# Designing a minibinder for a DUF3997 protein

The target was a bacterial DUF3997 domain-containing protein.

Target sequence: MKKFIFISTIVVLAMITSCSEQKYPDLGEGYKFDTGDGNSLAIVNSENTVMVSMEILDYAFDSTFIIASQRPWDVPNVPDIKDMTYNQRNEAFEKSTFRQYWIINKKEKSEYSLDTLSKLARYSNVYGPFKKEEYLQKRDELGVPRELKLKE

Starting binder: EREELLDAFAEFMEEYAERVRDVAEAIADDASSDGNSKDGKRQINELRLMLQEFFQQVRAYLEAIAEQ

Predicted structure:
């Protein structure tokens, strides 16, 4: 009796999980989206390490690359942002048209290390953030196929 | 070089703690819209991602310091 109740509970939970509509695809090589509650999209690796932070607005991928556009939380073109409250920053974020672009090469080794010049940790196979013009140049430099495109 | 890394780590710790506190205060101020509203769910997810990125950076600093 108790074993069947436990097994049935596990099966129901598995069926609920299996019946969930997957809105976002597997990105290959263990890369995936972290959707939170479905409203805040970031890209993570197989270990759930954040590779590109929220909020991803558009993406595309093939067997080698992931490309993405992002509306960053830190909106760089808002004067006096450091003097704003969180709610004021959130309003600026929601209104922001600022975009950053990212390229991940899934076939390159991903090493996480501190860049002593910038004092920020970086992944060796994650390129960005770029403004649009820089991103377009980096696509060609890194060998991203022309047919792999973002909608914008 | 070790001293520079420790100084950078201390600055990072101080700045990030302030950001985490700001997000937590915003969630507390919006008590009627906690984790069940769209804004509350976004705030909670932002805090989770901030903490996850924080620990990623802490690990990188500690690894760099240990290699000195």
């Amino acid at each position: 009796m108790k074993k069947f109740i436990f097994i049935s509970t596990i099966v129901v939970l598995a069926m609920i999980t299996s019946c969930s509509e997957q809105k976002y695809p597997d990105l290959g090589e263990g890369y995936k989206f972290d959707t939170g509650d479905g409203n805040s999209l970031a890209i993570v690796n197989s270990e759930n390490t954040v590779m590109v932070s929220m909020e991803i607005l558009d993406y595309a991928f093939d067997s080698t690359f992931i490309i993405a556009s992002q509306r960053p939380w830190d909106v760089p073109n808002v004067p006096d942002i450091k003097d704003m409250t969180y709610n004021q920053r959130n309003e600026a974020f929601e209104k922001s048209t600022f975009r950053q672009y990212w390229i991940i090469n899934k076939k390159e080794k991903s090493e996480y290390s501190l860049d002593t010049l910038s004092k920020l940790a970086r992944y060796s196979n994650v390129y960005g953030p770029f403004k649009k013009e820089e991103y377009l140049q980096k696509r060609d430099e890194l060998g991203v196929p022309r047919e792999l495109k973002l909608k914008e | 070089e070790r001293e520079e890394l420790l100084d950078a780590f201390a600055e990072f710790m101080e700045e990030y703690a302030e950001r985490v506190r700001d997000v937590a205060e915003a969630i507390a101020d919006d008590a009627s819209s906690d984790g069940n509203s769209k804004d509350g769910k976004r705030q909670i997810n932002e805090l989770r991602l901030m903490l996850q990125e924080f620990f990623q950076q802490v690990r990188a600093y500690l690894e760099a310091i240990a290699e000195q």

All structures and binding effects described here were predicted by a model, and none is an experimental result.

## Along the binder's second helix

The first mutant, Q57N, ranked better than the starting design and became the parent sequence. Q57 had lain against target A121 and hydrogen-bonded to its backbone. The shorter asparagine kept that bond and leaned on target L120 instead, perhaps holding the same amide in place with less flexibility.

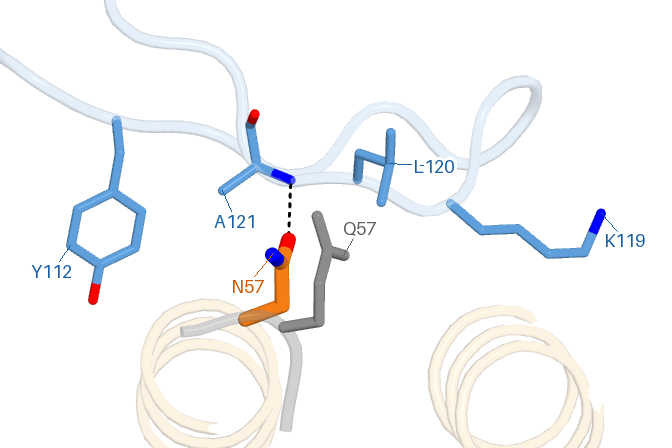
Q57N near target L120 and A121, with the old side chain in gray, the new one in orange and target residues in blue. These views use one predicted model apiece and draw its polar contacts as dashes; only those that persist from model to model count as bonds in the text.

E46H raised predicted affinity and was carried forward. In the parent sequence, E46 touched target M54 and hydrogen-bonded to target Y86. Histidine did both and also nestled against the target's W73 and Y86. A polar ring probably suited these aromatic neighbors better than a carboxylate, which is costly to shield from water.

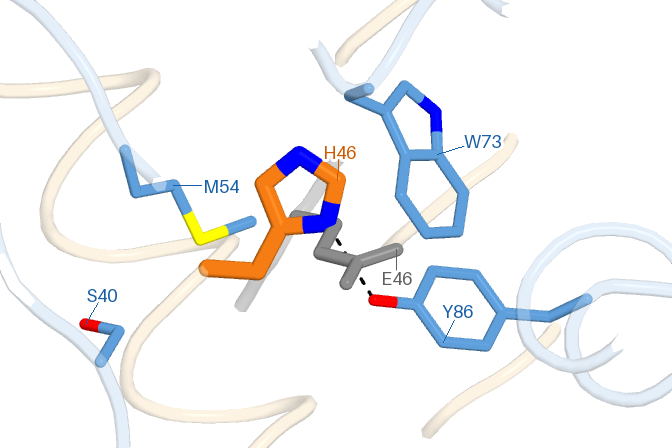
E46H with target M54, W73 and Y86.

R42K+A60V came out ahead in the prediction, and both mutations were kept. R42 had hydrogen-bonded to the backbone of target N39 and formed salt bridges with target E55 and E94, but it sat near the target's positively charged R71. Lysine rested on N39 and kept only the E94 bridge, avoiding the like charge. Meanwhile, V60 added target A121 to alanine's contacts with target Y112 and L114. Less repulsion or fuller packing could explain the gain, but neither mutation was tested alone.

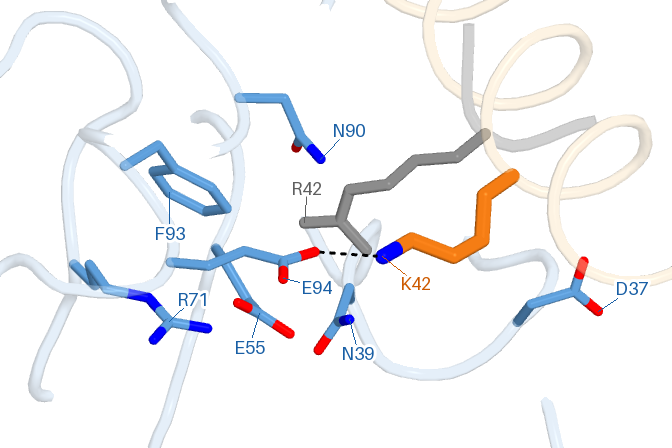
R42K with target N39, E55, R71 and E94.

## Around target K119 and L120

Y61F was predicted to weaken binding greatly and was dropped. Phenylalanine still lay against target L114 and also touched target K119, but without a hydroxyl it could not make tyrosine's hydrogen bond to the K119 backbone. Binder F12 lost its contact with target L120 as well. The hydroxyl may therefore have positioned more than its own ring.

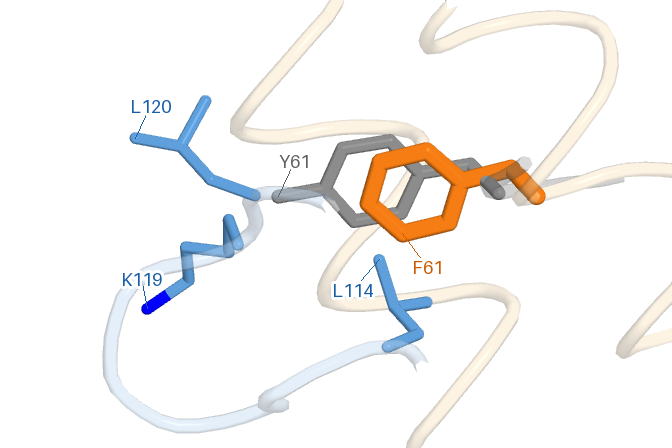
Y61F beside target L114, K119 and L120.

F12S, in the first helix, ranked far worse than the parent sequence and was set aside. Phenylalanine had covered target L120, whereas serine only grazed target K119, and binder E63 lost a hydrogen bond to target Y112. A new salt bridge from binder E11 to K119 apparently could not replace the hydrophobic contact.

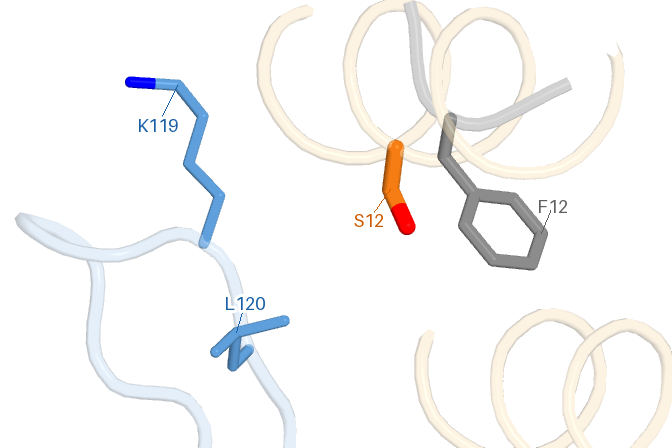
F12S near target K119 and L120.

## The loop and flanking contacts

N36D left predicted affinity about the same and was not adopted. Neither residue at this loop position made a lasting contact with the target, so the added charge likely mattered little. The bridge between binder E11 and target K119 appeared here too, without a clear benefit.

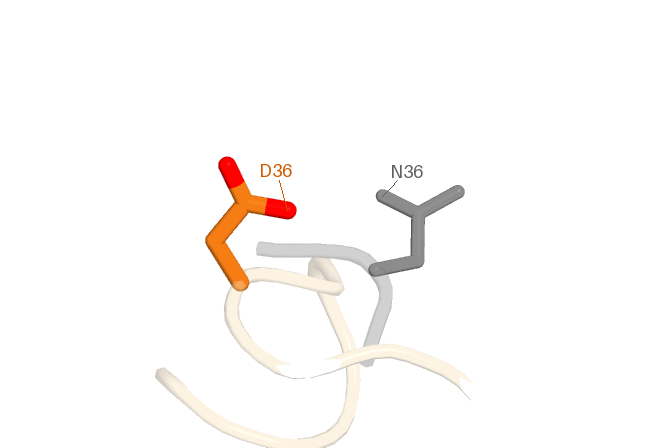
N36D, with the old binder overlaid on the new pose and no target residue near enough to draw.

V23A ranked level with the parent sequence, which was retained. Alanine still reached target Y86 from the first helix, suggesting that valine's extra bulk was dispensable. Nearby, binder N45 changed hydrogen-bond partners and binder Q43 lost its bond to target N87.

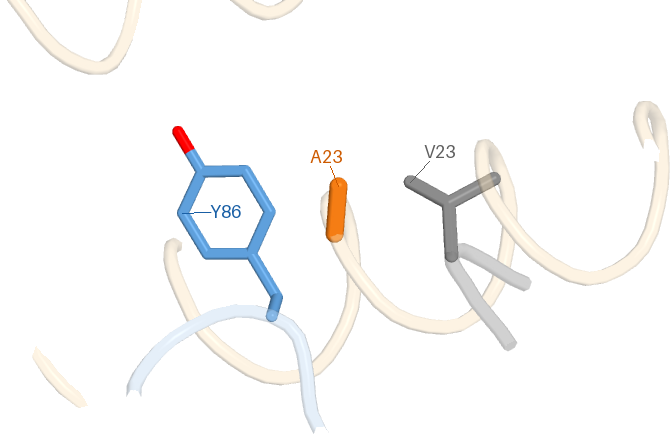
V23A beside target Y86.

A64V was expected to be a stronger binder and became the new parent sequence. Near the end of the second helix, alanine had scarcely reached target L114. Valine settled against it, and binder E63 gained packing against target Y112. The larger nonpolar side chain probably filled space beside the leucine.

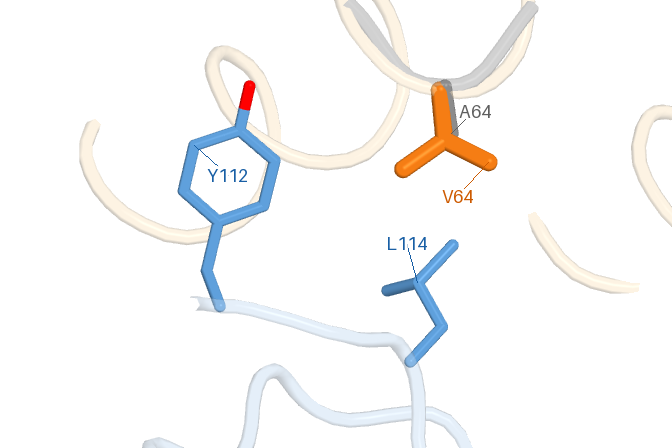
A64V with target Y112 and L114.

Q52L made no appreciable difference to the prediction and was not kept. Leucine preserved the contact with target V50 but gave up glutamine's hydrogen bond to the backbone of target N48. Either that bond was worth little, or a more hydrophobic contact offset its loss.

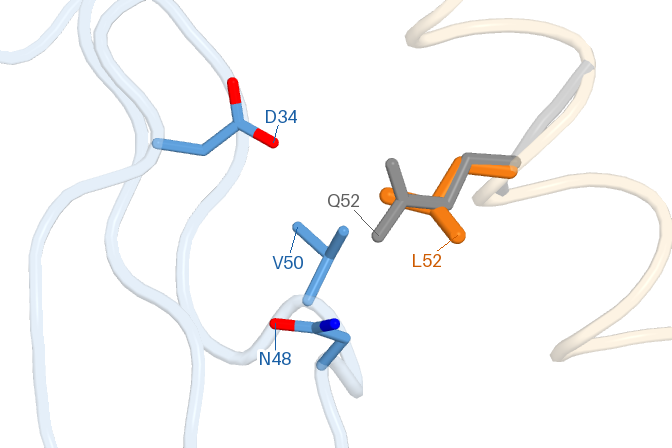
Q52L near target N48 and V50.

F12S, tried on the parent sequence that now included V64, fell far behind in the prediction and was again rejected. Serine had no stable partner on the target, and the contact with target L120 was gone. More distant contacts with target N39 and Y123 also disappeared. The same result in two backgrounds supported an anchoring role for the phenylalanine.

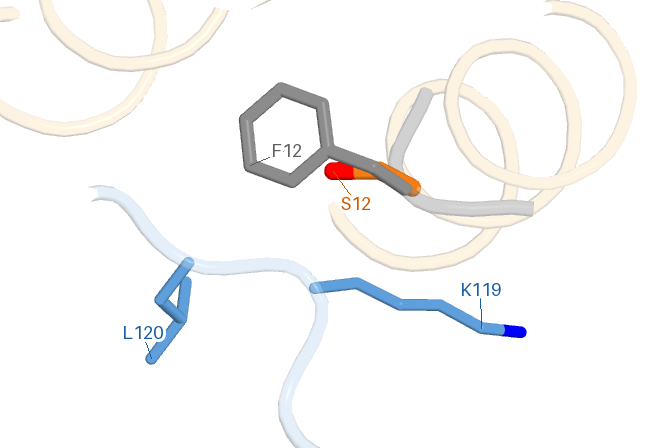
F12S with target K119 and L120.

With R19E, predicted affinity fell, so arginine stayed. From the first helix, R19 had formed a salt bridge with target D74 while lying close to the target's R89. Reversing the charge replaced that repulsion with a bridge to R89 but sacrificed the one to D74. The D74 pairing may have been more valuable, although the contacts alone did not settle this.

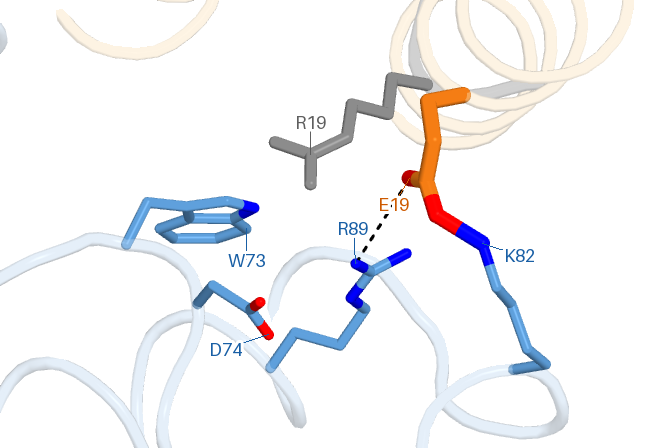
R19E near target D74 and R89.

## The binding face of the second helix

N57S was expected to be a much weaker binder and was discarded. Serine only brushed target A121 and lost the hydrogen bond to its backbone, while binder Q56 lost its bond to target Y123. Glutamine and asparagine had both reached that backbone, so serine was probably too short.

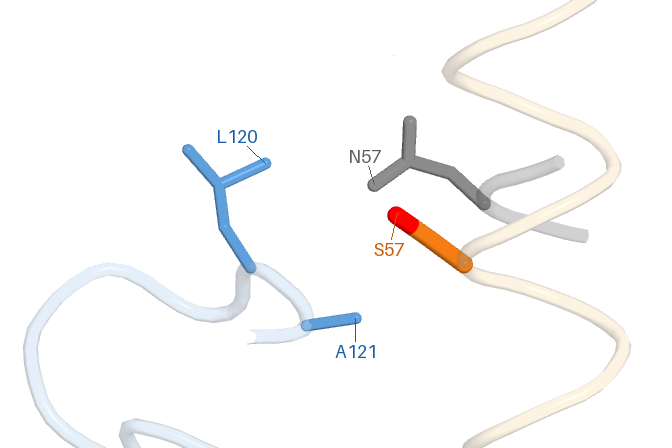
N57S beside target L120 and A121.

V64E ranked worse, and valine remained. Glutamate still touched target L114, but it placed a charge beside a hydrophobic side chain. Together with the alanine comparison, this suggested that the site rewarded nonpolar bulk more than contact alone.

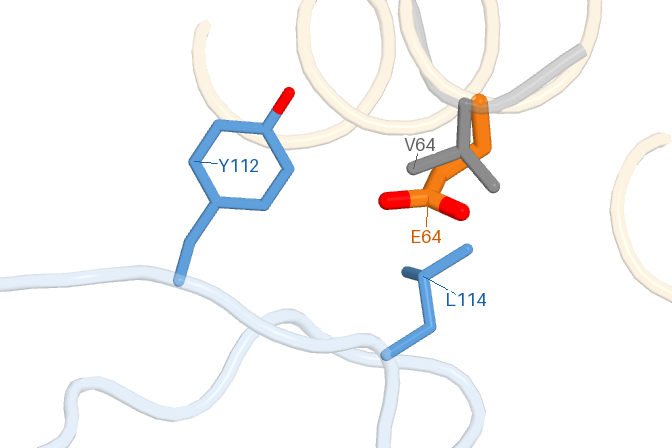
V64E near target Y112 and L114, with the old binder overlaid on the new pose.

E53Q was predicted to weaken binding and was not carried forward. Like glutamate, glutamine lay against target V50 and hydrogen-bonded to target S53, so the local contacts did not explain the drop. A charged acceptor may have made the stronger bond, and binder N45 also lost its contacts with target N39 and S40.

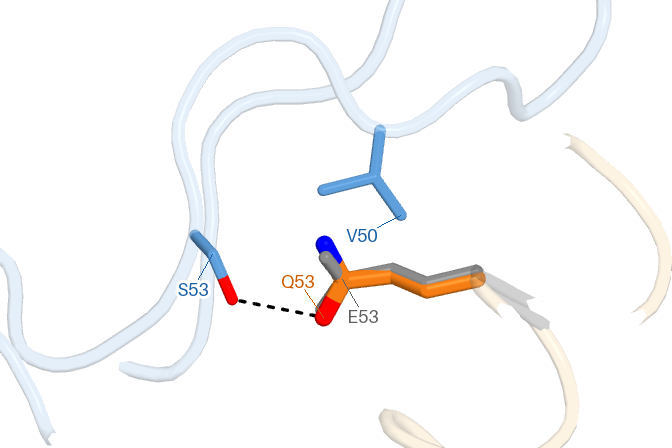
E53Q with target V50 and S53, the old binder overlaid on the new pose.

Q43E+H46L came out behind in the prediction, and neither mutation was kept. Q43 had touched target Y86 and hydrogen-bonded to target N87, whereas E43 held no consistent contact. L46 still met target M54 and W73 but lost histidine's packing and hydrogen bond with Y86. Both positions thus let go of Y86, a plausible cause of the decline, though the blame could not be divided between them.

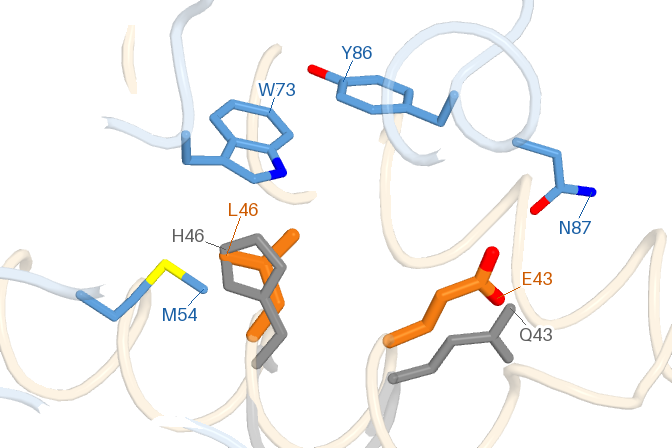
Q43E+H46L with target M54, W73, Y86 and N87.

L49A lowered predicted affinity, leaving the parent sequence unchanged. Leucine had rested on target M54, while alanine made no persistent contact. Trimming the side chain probably left a gap in the middle of the interface.

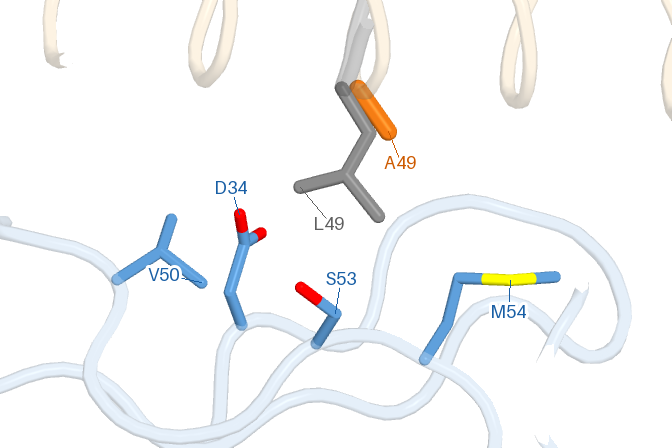
L49A near target D34, V50, S53 and M54.

L49Y ranked far worse and was also rejected. Tyrosine kept the contact with target M54, pressed against target D34, S40 and A42, and hydrogen-bonded to the D34 side chain and the D34 and S40 backbones. Elsewhere, binder K42 lost contact with target N39, and binder Q43 lost its bond to target N87. The new contacts did not account for the result, but the large ring may have crowded the site or buried polar groups unfavorably. More contacts need not mean a better fit.

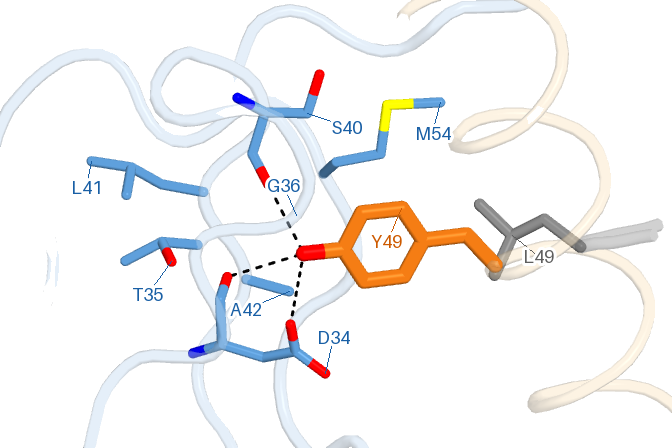
L49Y with target D34, S40, A42 and M54.

## What the target wants

The best design combined R42K+E46H+Q57N+A60V+A64V. It ranked far better than the starting design, and its interface was predicted with confidence.

Final binder: EREELLDAFAEFMEEYAERVRDVAEAIADDASSDGNSKDGKKQINHLRLMLQEFFQNVRVYLEVIAEQ

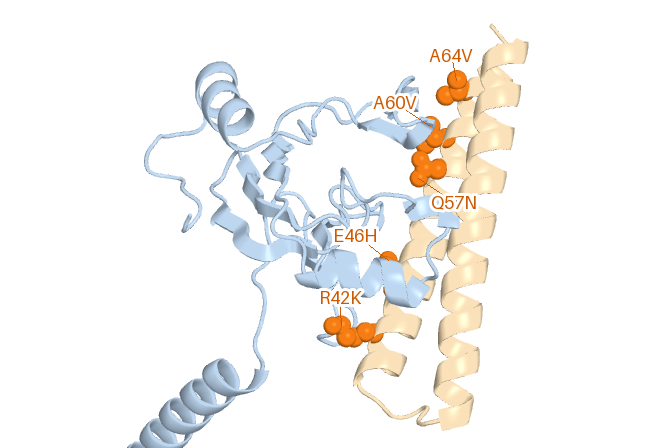
The final complex, with the target in pale blue, the binder in pale orange and side chains that differ from the start as orange spheres.

Around the target's Y112, L114 and K119 to A121, the predictions favored hydrophobic packing combined with hydrogen bonds to the backbone. On the binder, this meant a large nonpolar residue at 12, tyrosine with its hydroxyl at 61, a short amide at 57 and a modest hydrophobic side chain at 64. Valine at 60 and lysine at 42 were supported only as a pair.

Around the target's M54, W73 and Y86, they favored a ring able to hydrogen-bond at binder position 46 and a medium-sized aliphatic residue at 49. They also preferred keeping binder R19 opposite target D74 and binder E53 opposite target S53. Binder positions 23, 36 and 52 each tolerated the one substitution tried.

The predictions argued most strongly against serine at binder position 12 or 57, phenylalanine at 61 and tyrosine at 49. They also disfavored alanine at 49, glutamate at 19 or 64, glutamine at 53 and the Q43E+H46L pair.